# A minibinder for Campylobacter acyl carrier protein

The target was acyl carrier protein from Campylobacter.

Target sequence: MSEAQILLSDIGRDDISEQELNLLDDGIIDSVDIIALVAAMQSRYGKDLDAKFLSAENFQSIAALNNMIKNAYGV

Starting minibinder: TEEEERSKRFIILLGRRFLRIIRKMAKNNGKKKTKRRRRILRLFKVFRRIIKRALEEEPDSEELKELLEEFAKWEDELEEELEEEEEE

Here is the predicted structure of the unmutated complex.
Amino acid sequence: MSEAQILLSDIGRDDISEQELNLLDDGIIDSVDIIALVAAMQSRYGKDLDAKFLSAENFQSIAALNNMIKNAYGV
Amino acid sequence: TEEEERSKRFIILLGRRFLRIIRKMAKNNGKKKTKRRRRILRLFKVFRRIIKRALEEEPDSEELKELLEEFAKWEDELEEELEEEEEE
Repeated sequence: MSEAQILLSDIGRDDISEQELNLLDDGIIDSVDIIALVAAMQSRYGKDLDAKFLSAENFQSIAALNNMIKNAYGV
Repeated sequence: TEEEERSKRFIILLGRRFLRIIRKMAKNNGKKKTKRRRRILRLFKVFRRIIKRALEEEPDSEELKELLEEFAKWEDELEEELEEEEEE
């Protein structure tokens, strides 16, 4: 499982497919899901997410989440 | 910079949507809700911290100031309800 898949599972969203490319735009996730993901990231990696990574593009897919995690946390 | 402006706009958008969800939850909550309210309150605190840090970088932003004030108001109201339910 990728880092994004682990985080999604932690917040109760293991229903999300890697094939979905517009999670936010299609309403599959909402603002509660996004903040839960941020909280899970900060807990898992031990530091706050830099606010510059808070953009719509970073939350549209599992691939985008994994890329953000790599850039923000080095994993 | 453009990245900072884009991030600020997204934070404001997310915050407004989050408050709408909270308002709807508070309006329709007539039954058991303690576990969900505790989770939401924790997420409120995470989001409030995000907003505070964004405001530290742009202290003159009225939109971020208003957003932070609304978050604090709802956080206080929810916290008071949780304290009443936890007295058991």

All structures and binding outcomes described here came from computed predictions, not measurements.

## The surface around target Val32 and Ile35

The first candidate changed the binder at R6K and F18L in helix 1 and R39W in helix 2, and predicted binding was greatly reduced. Lys6 lost the salt bridge that arginine had made with target Glu57. Leu18 touched target Ile35 but gave up phenylalanine's contacts with Ser31 and Val32, including a backbone hydrogen bond. Trp39 gained contact with target Val32 and Ala36, while binder Val46 lost Ile35. The starting design remained the parent, the best design so far and the basis for the next candidate.

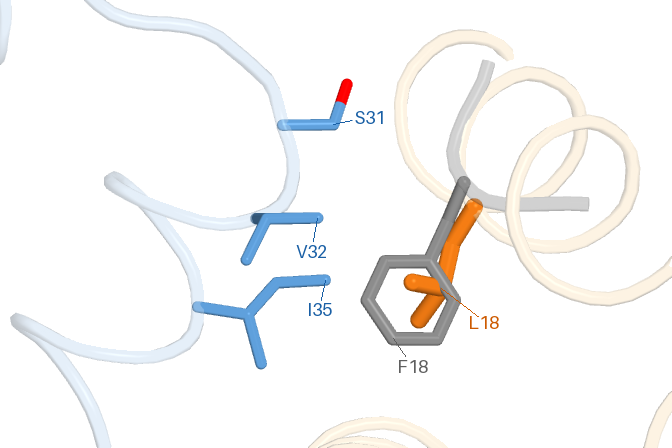
F18L beside target Ser31, Val32 and Ile35, with the old side chain gray, the new one orange and target residues blue. Dashes in these pictures mark polar contacts in a single prediction; the discussion ignores those that don't recur across predictions.

Combining F18Y, V46L and F47L was predicted to improve binding. Tyr18 lay against target Ser31 and Val32, as phenylalanine had, and added Ile35. The longer Leu46 reached target Val38 as well as Ile35 and Ala39, and Leu47 stayed on Ile35. Fuller coverage of this hydrophobic patch may explain the gain, though no change could be credited individually. This candidate became the parent.

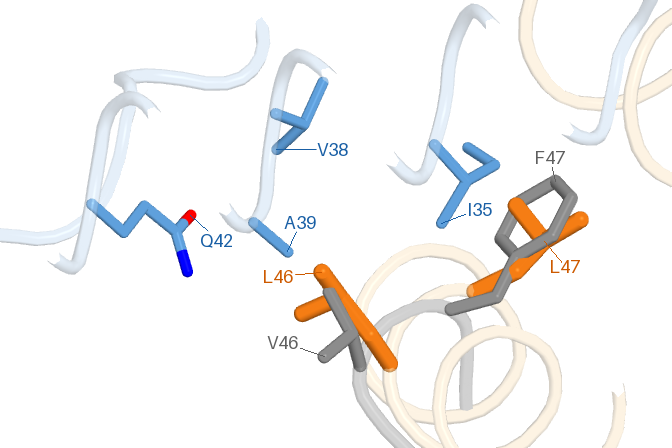
V46L and F47L near target Ile35, Val38, Ala39 and Gln42.

R39W on its own was expected to reduce affinity. Binder Arg39 had only grazed target Ile11, Val32 and Ala36, whereas tryptophan rested against Ile11 and Ala36. These closer contacts did not explain the loss, and the parent was kept.

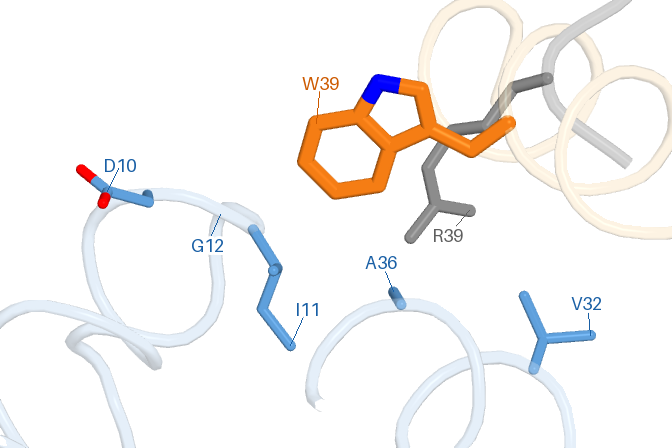
R39W near target Ile11, Val32 and Ala36.

For L43G, in helix 2, the predicted effect was positive. Binder Leu43 had pressed against target Ile35 and Ala36, while glycine scarcely reached Ile35. Glycine usually destabilizes a helix, but removing bulk here may have let the surrounding residues settle against the target. The change was carried forward.

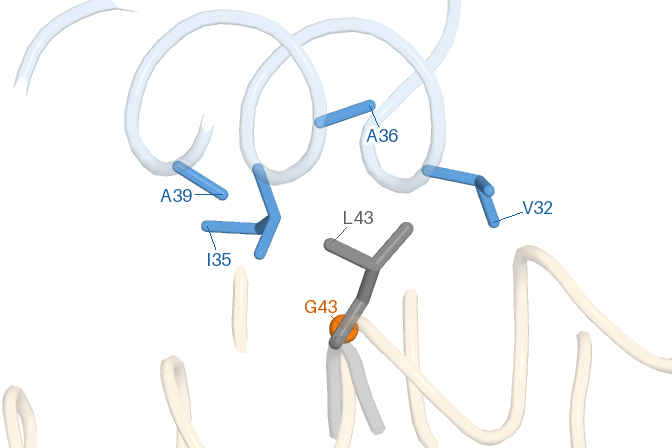
L43G opposite target Val32, Ile35, Ala36 and Ala39.

## Helix 1 and the target's Leu54 loop

A candidate with F10L, L13W, R17D and E69R was expected to be a stronger binder. Leu10 kept phenylalanine's contacts with target Leu54, Ser55, Ala56 and Phe59 but released Leu24. Trp13, replacing a leucine with no lasting contact, covered target Leu24, Asp30 and Ser31. Where arginine had only brushed target Ser31, Asp17 hydrogen-bonded to its side chain and backbone, despite the like charge of target Asp30 nearby. Position 69, in helix 3, stayed out of the interface. The new contacts around Ser31 were a plausible source of the gain, and all four changes entered the parent.

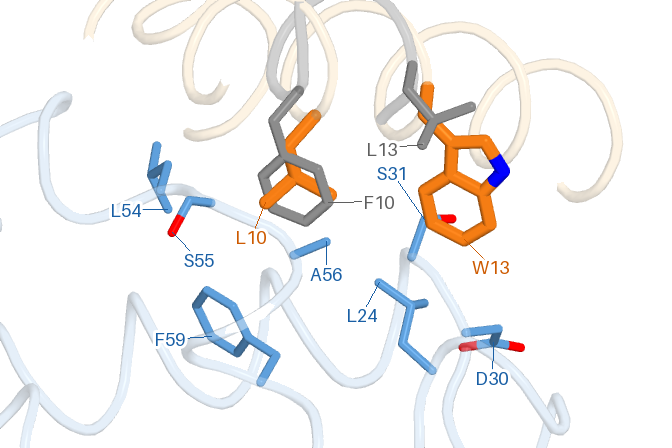
F10L and L13W near target Leu24, Asp30, Ser31, Leu54 and Phe59.

S7W, L14H and L46S together were predicted to impair binding severely. Trp7 leaned on target Ala51 and Lys52 but lost serine's hydrogen bond to the Ala51 backbone. His14 hydrogen-bonded to target Ser31 while abandoning leucine's contact with Ile34, and Ser46 hardly reached the patch that leucine had covered. Binder Leu10 also lost target Leu54 and Ala56. The loss of nonpolar contact probably outweighed the additions, and the parent stood.

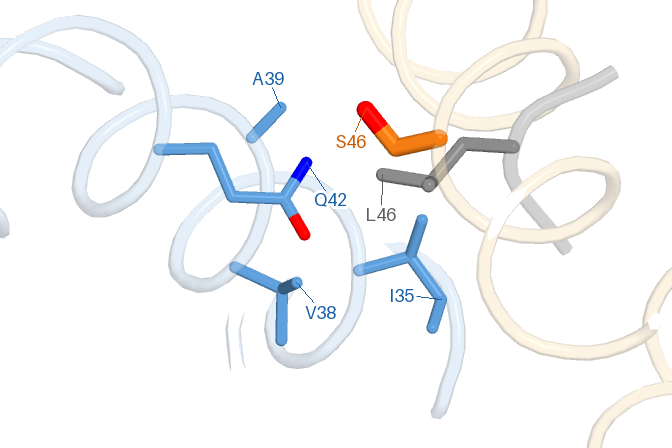
L46S facing target Ile35, Val38, Ala39 and Gln42.

With R6K alone, predicted binding was essentially unchanged. Lys6 formed the same salt bridge with target Glu57 as arginine, suggesting that either positive side chain could serve. The parent retained Arg6.

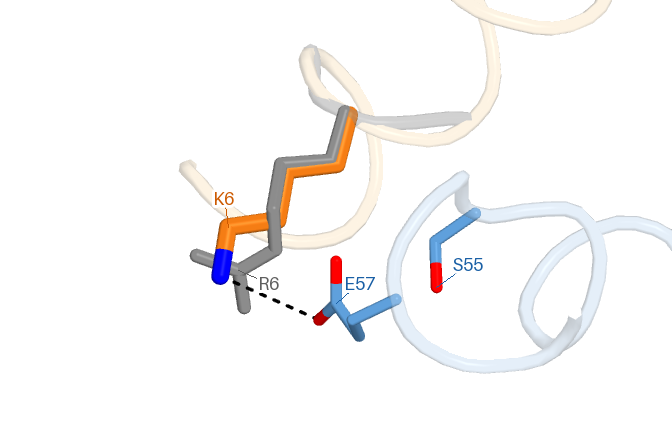
R6K beside target Ser55 and Glu57.

The single change L10K was expected to reduce affinity sharply. Lysine still lay along target Leu54, Ser55 and Ala56, but lost Phe59. Neighboring contacts went too, including binder Arg6 with target Glu57 and binder Ile11 with target Leu54. A charged group was probably costly in this partly hydrophobic site and may have unsettled the helix's fit. Leu10 stayed.

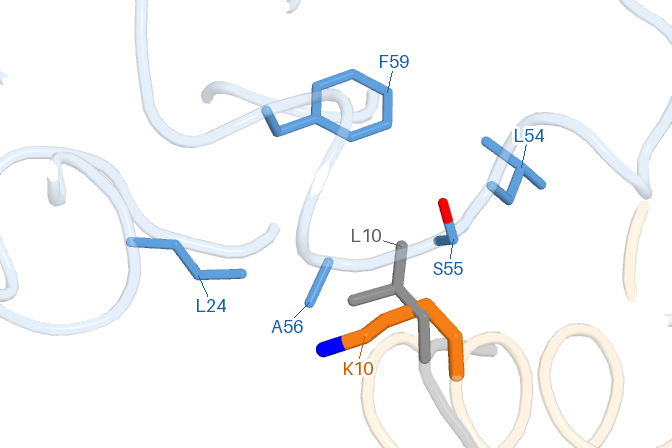
L10K near target Leu24, Leu54, Ser55, Ala56 and Phe59.

## Contacts along target residues 31 to 42

The combination of R6N, Y18M, G43Y and L46N was expected to be a much weaker binder. Asn6 lost the salt bridge to target Glu57, and Met18 kept only a glancing touch on Ile35 from tyrosine's broad contact. Tyr43 put bulk back against target Ile35 and Ala36, where removing leucine had helped. Asn46 exchanged the hydrophobic patch for a hydrogen bond to target Gln42. Any of these could have contributed, and none was kept.

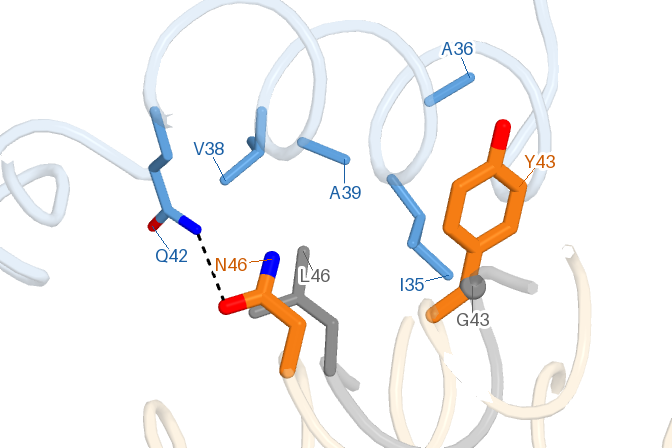
L46N and G43Y near target Ile35, Ala36, Val38, Ala39 and Gln42.

L10Q, L14T and R39L left predicted binding about the same. Gln10 lost target Phe59, as lysine had, but it was uncharged and hydrogen-bonded to the Ala56 backbone, which may have compensated. Thr14 stayed on target Ser31 and traded Ile34 for Ile35. Leu39 gave up a salt bridge that the parent's Arg39 now made with target Asp33. The parent was not replaced.

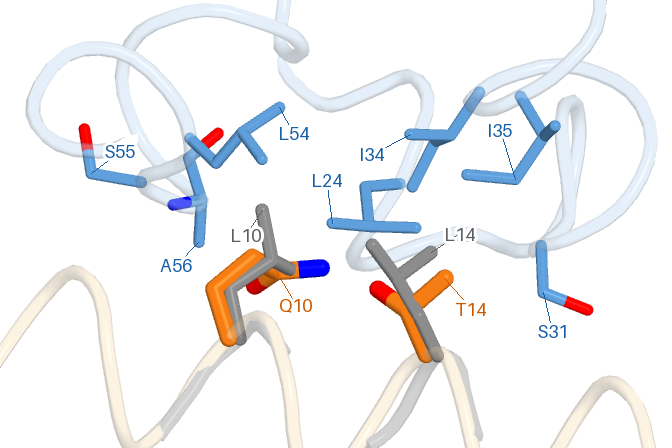
L10Q and L14T near target Ser31, Ile34, Ile35, Leu54 and Ala56.

The predicted effect of L14R, I50E and R53Y was strongly negative. Arg14 kept leucine's contacts with target Ser31 and Ile34 but brought a charge to them. Glu50 only skimmed target Leu54, which isoleucine had rested against, and Tyr53 lost the salt bridge to target Asp48. Binder Leu46 also lost target Val38 and Ala39. Charges beside nonpolar surface may have loosened both helices, and the parent was retained.

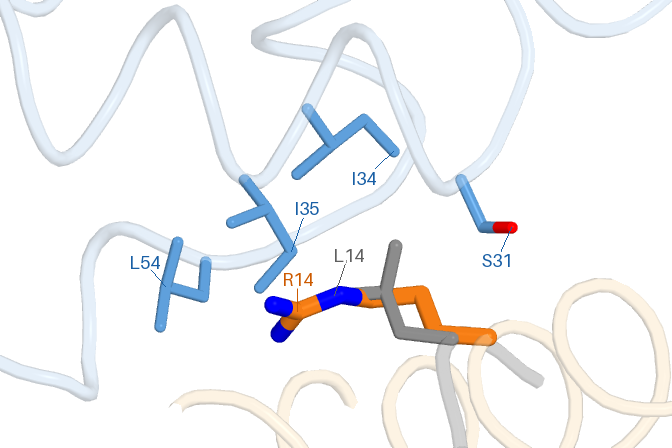
L14R near target Ser31, Ile34, Ile35 and Leu54.

When L14R came with D17E and L46T, predicted binding was again greatly reduced. This time Arg14 hydrogen-bonded to target Ser31 and the Leu54 backbone, leaving Ile34. Glu17 still bonded to target Ser31 but lost aspartate's bond to its backbone, and the shorter Thr46 reached only Ile35. Binder Leu10 lost target Ala56 and Phe59. The new polar contacts apparently could not replace the nonpolar ones, and the changes were dropped.

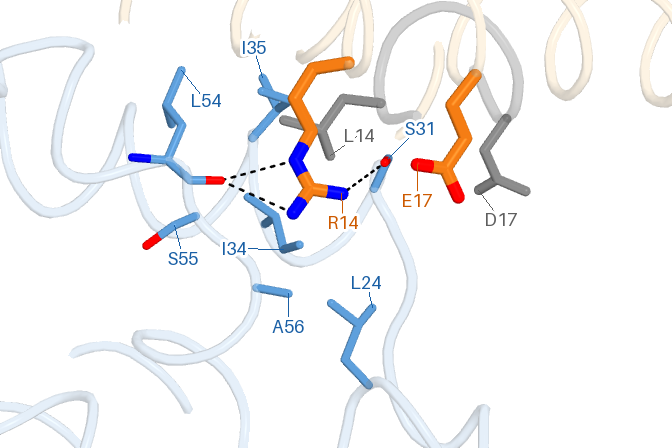
L14R and D17E near target Leu24, Ser31, Ile34 and Leu54.

R39F, G43A and L47N, all in helix 2, left predicted binding roughly unchanged. Phe39 lost the salt bridge to target Asp33 and only brushed Ile11 and Val32. Ala43 and Asn47 both met target Ile35, while binder Tyr18 lost some of its contact there and at Ser31. In this combination, a methyl group at 43 and a polar amide at 47 seemed tolerable. The parent stayed the same.

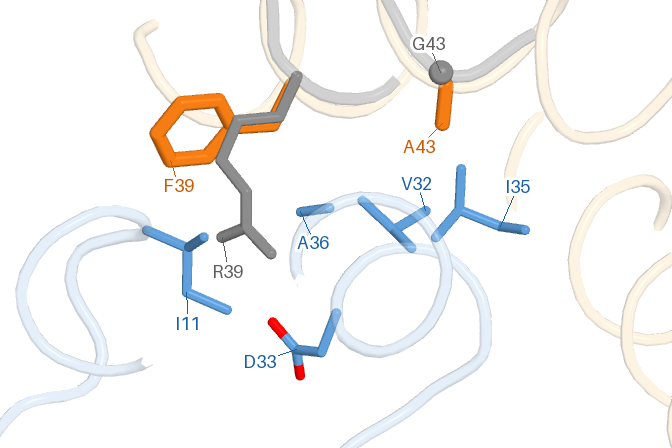
R39F and G43A near target Ile11, Val32, Asp33, Ile35 and Ala36.

## Target Leu54 and its surroundings

A candidate carrying L10R, I11Q, L47M and R53I was predicted to impair binding severely. It had no reliable modelled position on the target, so its contacts could not be read. In the parent, Leu10 and Ile11 had covered target Leu54, Leu47 had met Ile35, and Arg53 had paired with Asp48. A positive charge at 10 echoed L10K, but the cause remained uncertain. The candidate was discarded.

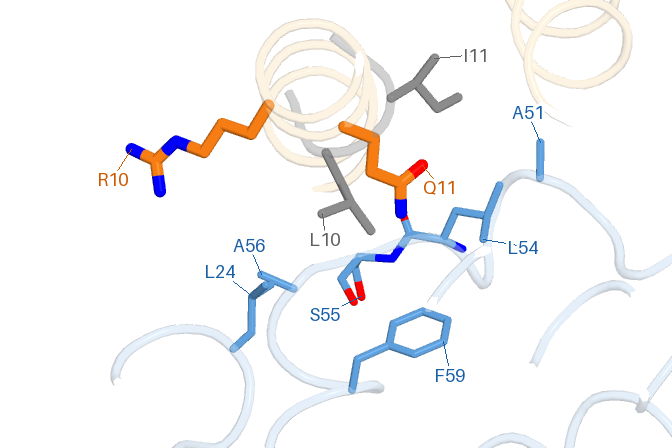
L10R and I11Q laid onto the parent's pose, near target Ala51, Leu54, Ala56 and Phe59.

With R6Q, R39K, L47K and I50L, the design was expected to be a weaker binder. Lys39 preserved the salt bridge to target Asp33 and added a hydrogen bond to the Ile11 backbone, and Leu50 kept target Leu54. However, Gln6 lost the pairing with target Glu57, and Lys47 placed a charge by hydrophobic Ile35. Either might have outweighed the added contacts, and the parent was kept.

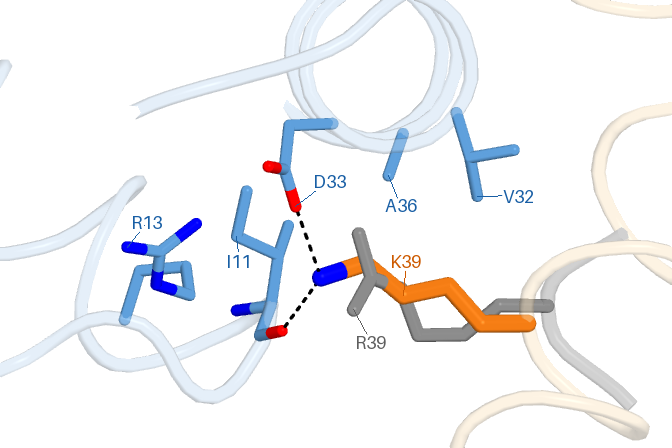
R39K near target Ile11, Val32, Asp33 and Ala36.

I50Q alone made no appreciable difference to predicted binding. Glutamine lay against target Leu54 as isoleucine had, suggesting that a neutral polar side chain with enough length could supply this contact. The parent kept Ile50.

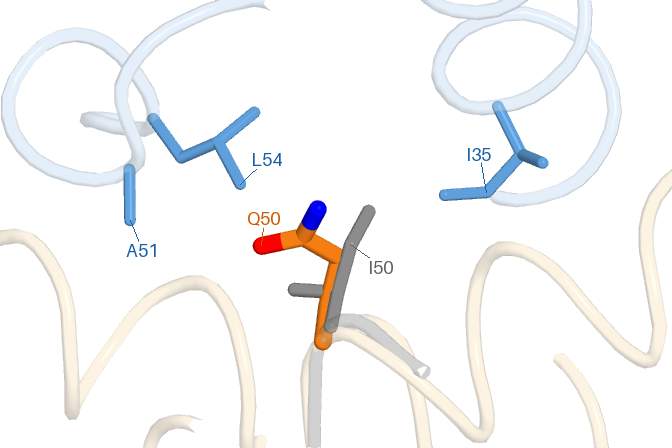
I50Q near target Ile35, Ala51 and Leu54.

For L14Q, D17P and L47M, the predicted effect was strongly negative. Neither Gln14 nor Pro17 held a lasting contact, so their positions' hold on target Ser31 and Ile34 disappeared. The binder shifted, with Met47 moving from target Ile35 to Val38 and Leu54, and binder Arg6 and Ser7 losing their polar links. Proline lacks a backbone NH and may also have distorted helix 1. None of the changes was adopted.

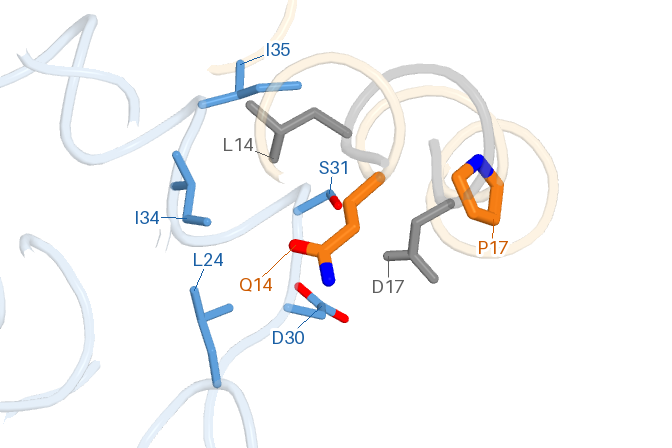
D17P and L14Q near target Leu24, Asp30, Ser31, Ile34 and Ile35.

S7A, L10W and I50D were expected to reduce affinity greatly. Ala7 had no hydroxyl to bond to the target's Ala51 backbone. Trp10 gained target Leu24 and Ile34 but lost Phe59, and binder Trp13 lost target Asp30 and Ser31, perhaps through crowding. The short, charged Asp50 no longer held target Leu54, and neither did binder Ile11. The parent remained in place.

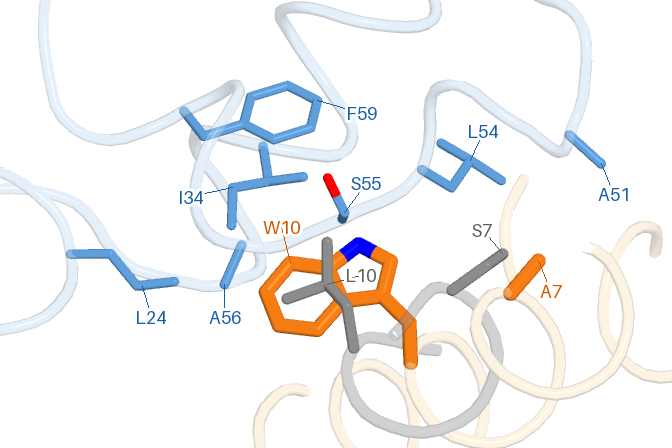
L10W and S7A near target Leu24, Ile34, Ala51, Leu54 and Phe59.

Predicted binding was about unchanged with R6K, L46M and R49H. Lys6 again paired with target Glu57, and Met46 covered Ile35, Val38 and Ala39 as leucine had, consistent with both being sizable and nonpolar. His49 lost only a faint contact with target Gln42, although binder Arg53 also lost its salt bridge to Asp48. The parent was retained.

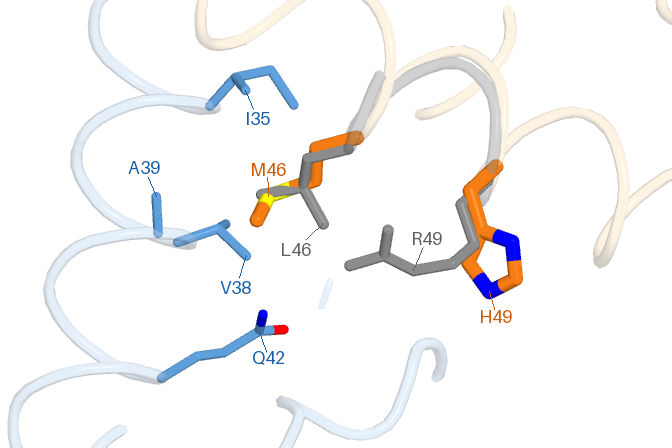
L46M and R49H near target Ile35, Val38, Ala39 and Gln42.

## The whole interface

The best design was the parent carrying F10L, L13W, R17D, F18Y, L43G, V46L, F47L and E69R. Its predicted binding was greatly improved over the starting design, and its interface was modelled with confidence.

Final minibinder: TEEEERSKRLIIWLGRDYLRIIRKMAKNNGKKKTKRRRRILRGFKLLRRIIKRALEEEPDSEELKELLREFAKWEDELEEELEEEEEE

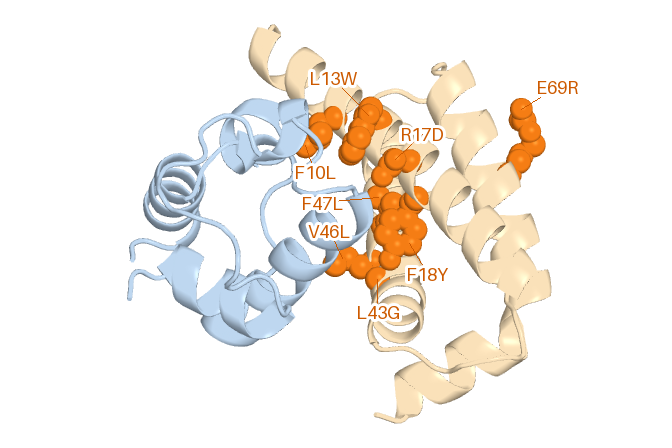
The final complex, with the target pale blue, the binder pale orange and side chains that differ from the start shown as orange spheres.

The predictions favored nonpolar coverage of two target areas. At target Ile35, Val38 and Ala39, they favored leucine or methionine at binder position 46, with a small residue at 43, where glycine improved on leucine. Around target Leu54 and Phe59, they favored uncharged residues: Leu10, Ile11, and isoleucine or glutamine at 50. Glutamine at 10 was also tolerated in one combination.

Around target Ser31, the favored arrangement combined aromatic Trp13 and Tyr18 with a hydrogen-bonding Asp17 and with Leu14 against target Ile34, though these roles were never tested singly. At the edge, the preferred design kept Ser7 bonded to the target's Ala51 backbone and a positive residue at 6 opposite target Glu57. The salt bridges from binder Arg39 and Arg53 appeared more dispensable.

The clearest changes to avoid were lysine at binder position 10 and tryptophan at 39, each predicted to impair binding on its own. On evidence from combined changes only, the predictions also disfavored arginine or tryptophan at 10, large polar residues at 14, proline at 17, small polar residues at 46 and acidic residues at 50. Added hydrogen bonds or bulk generally did not rescue predicted binding when the nonpolar contacts were lost.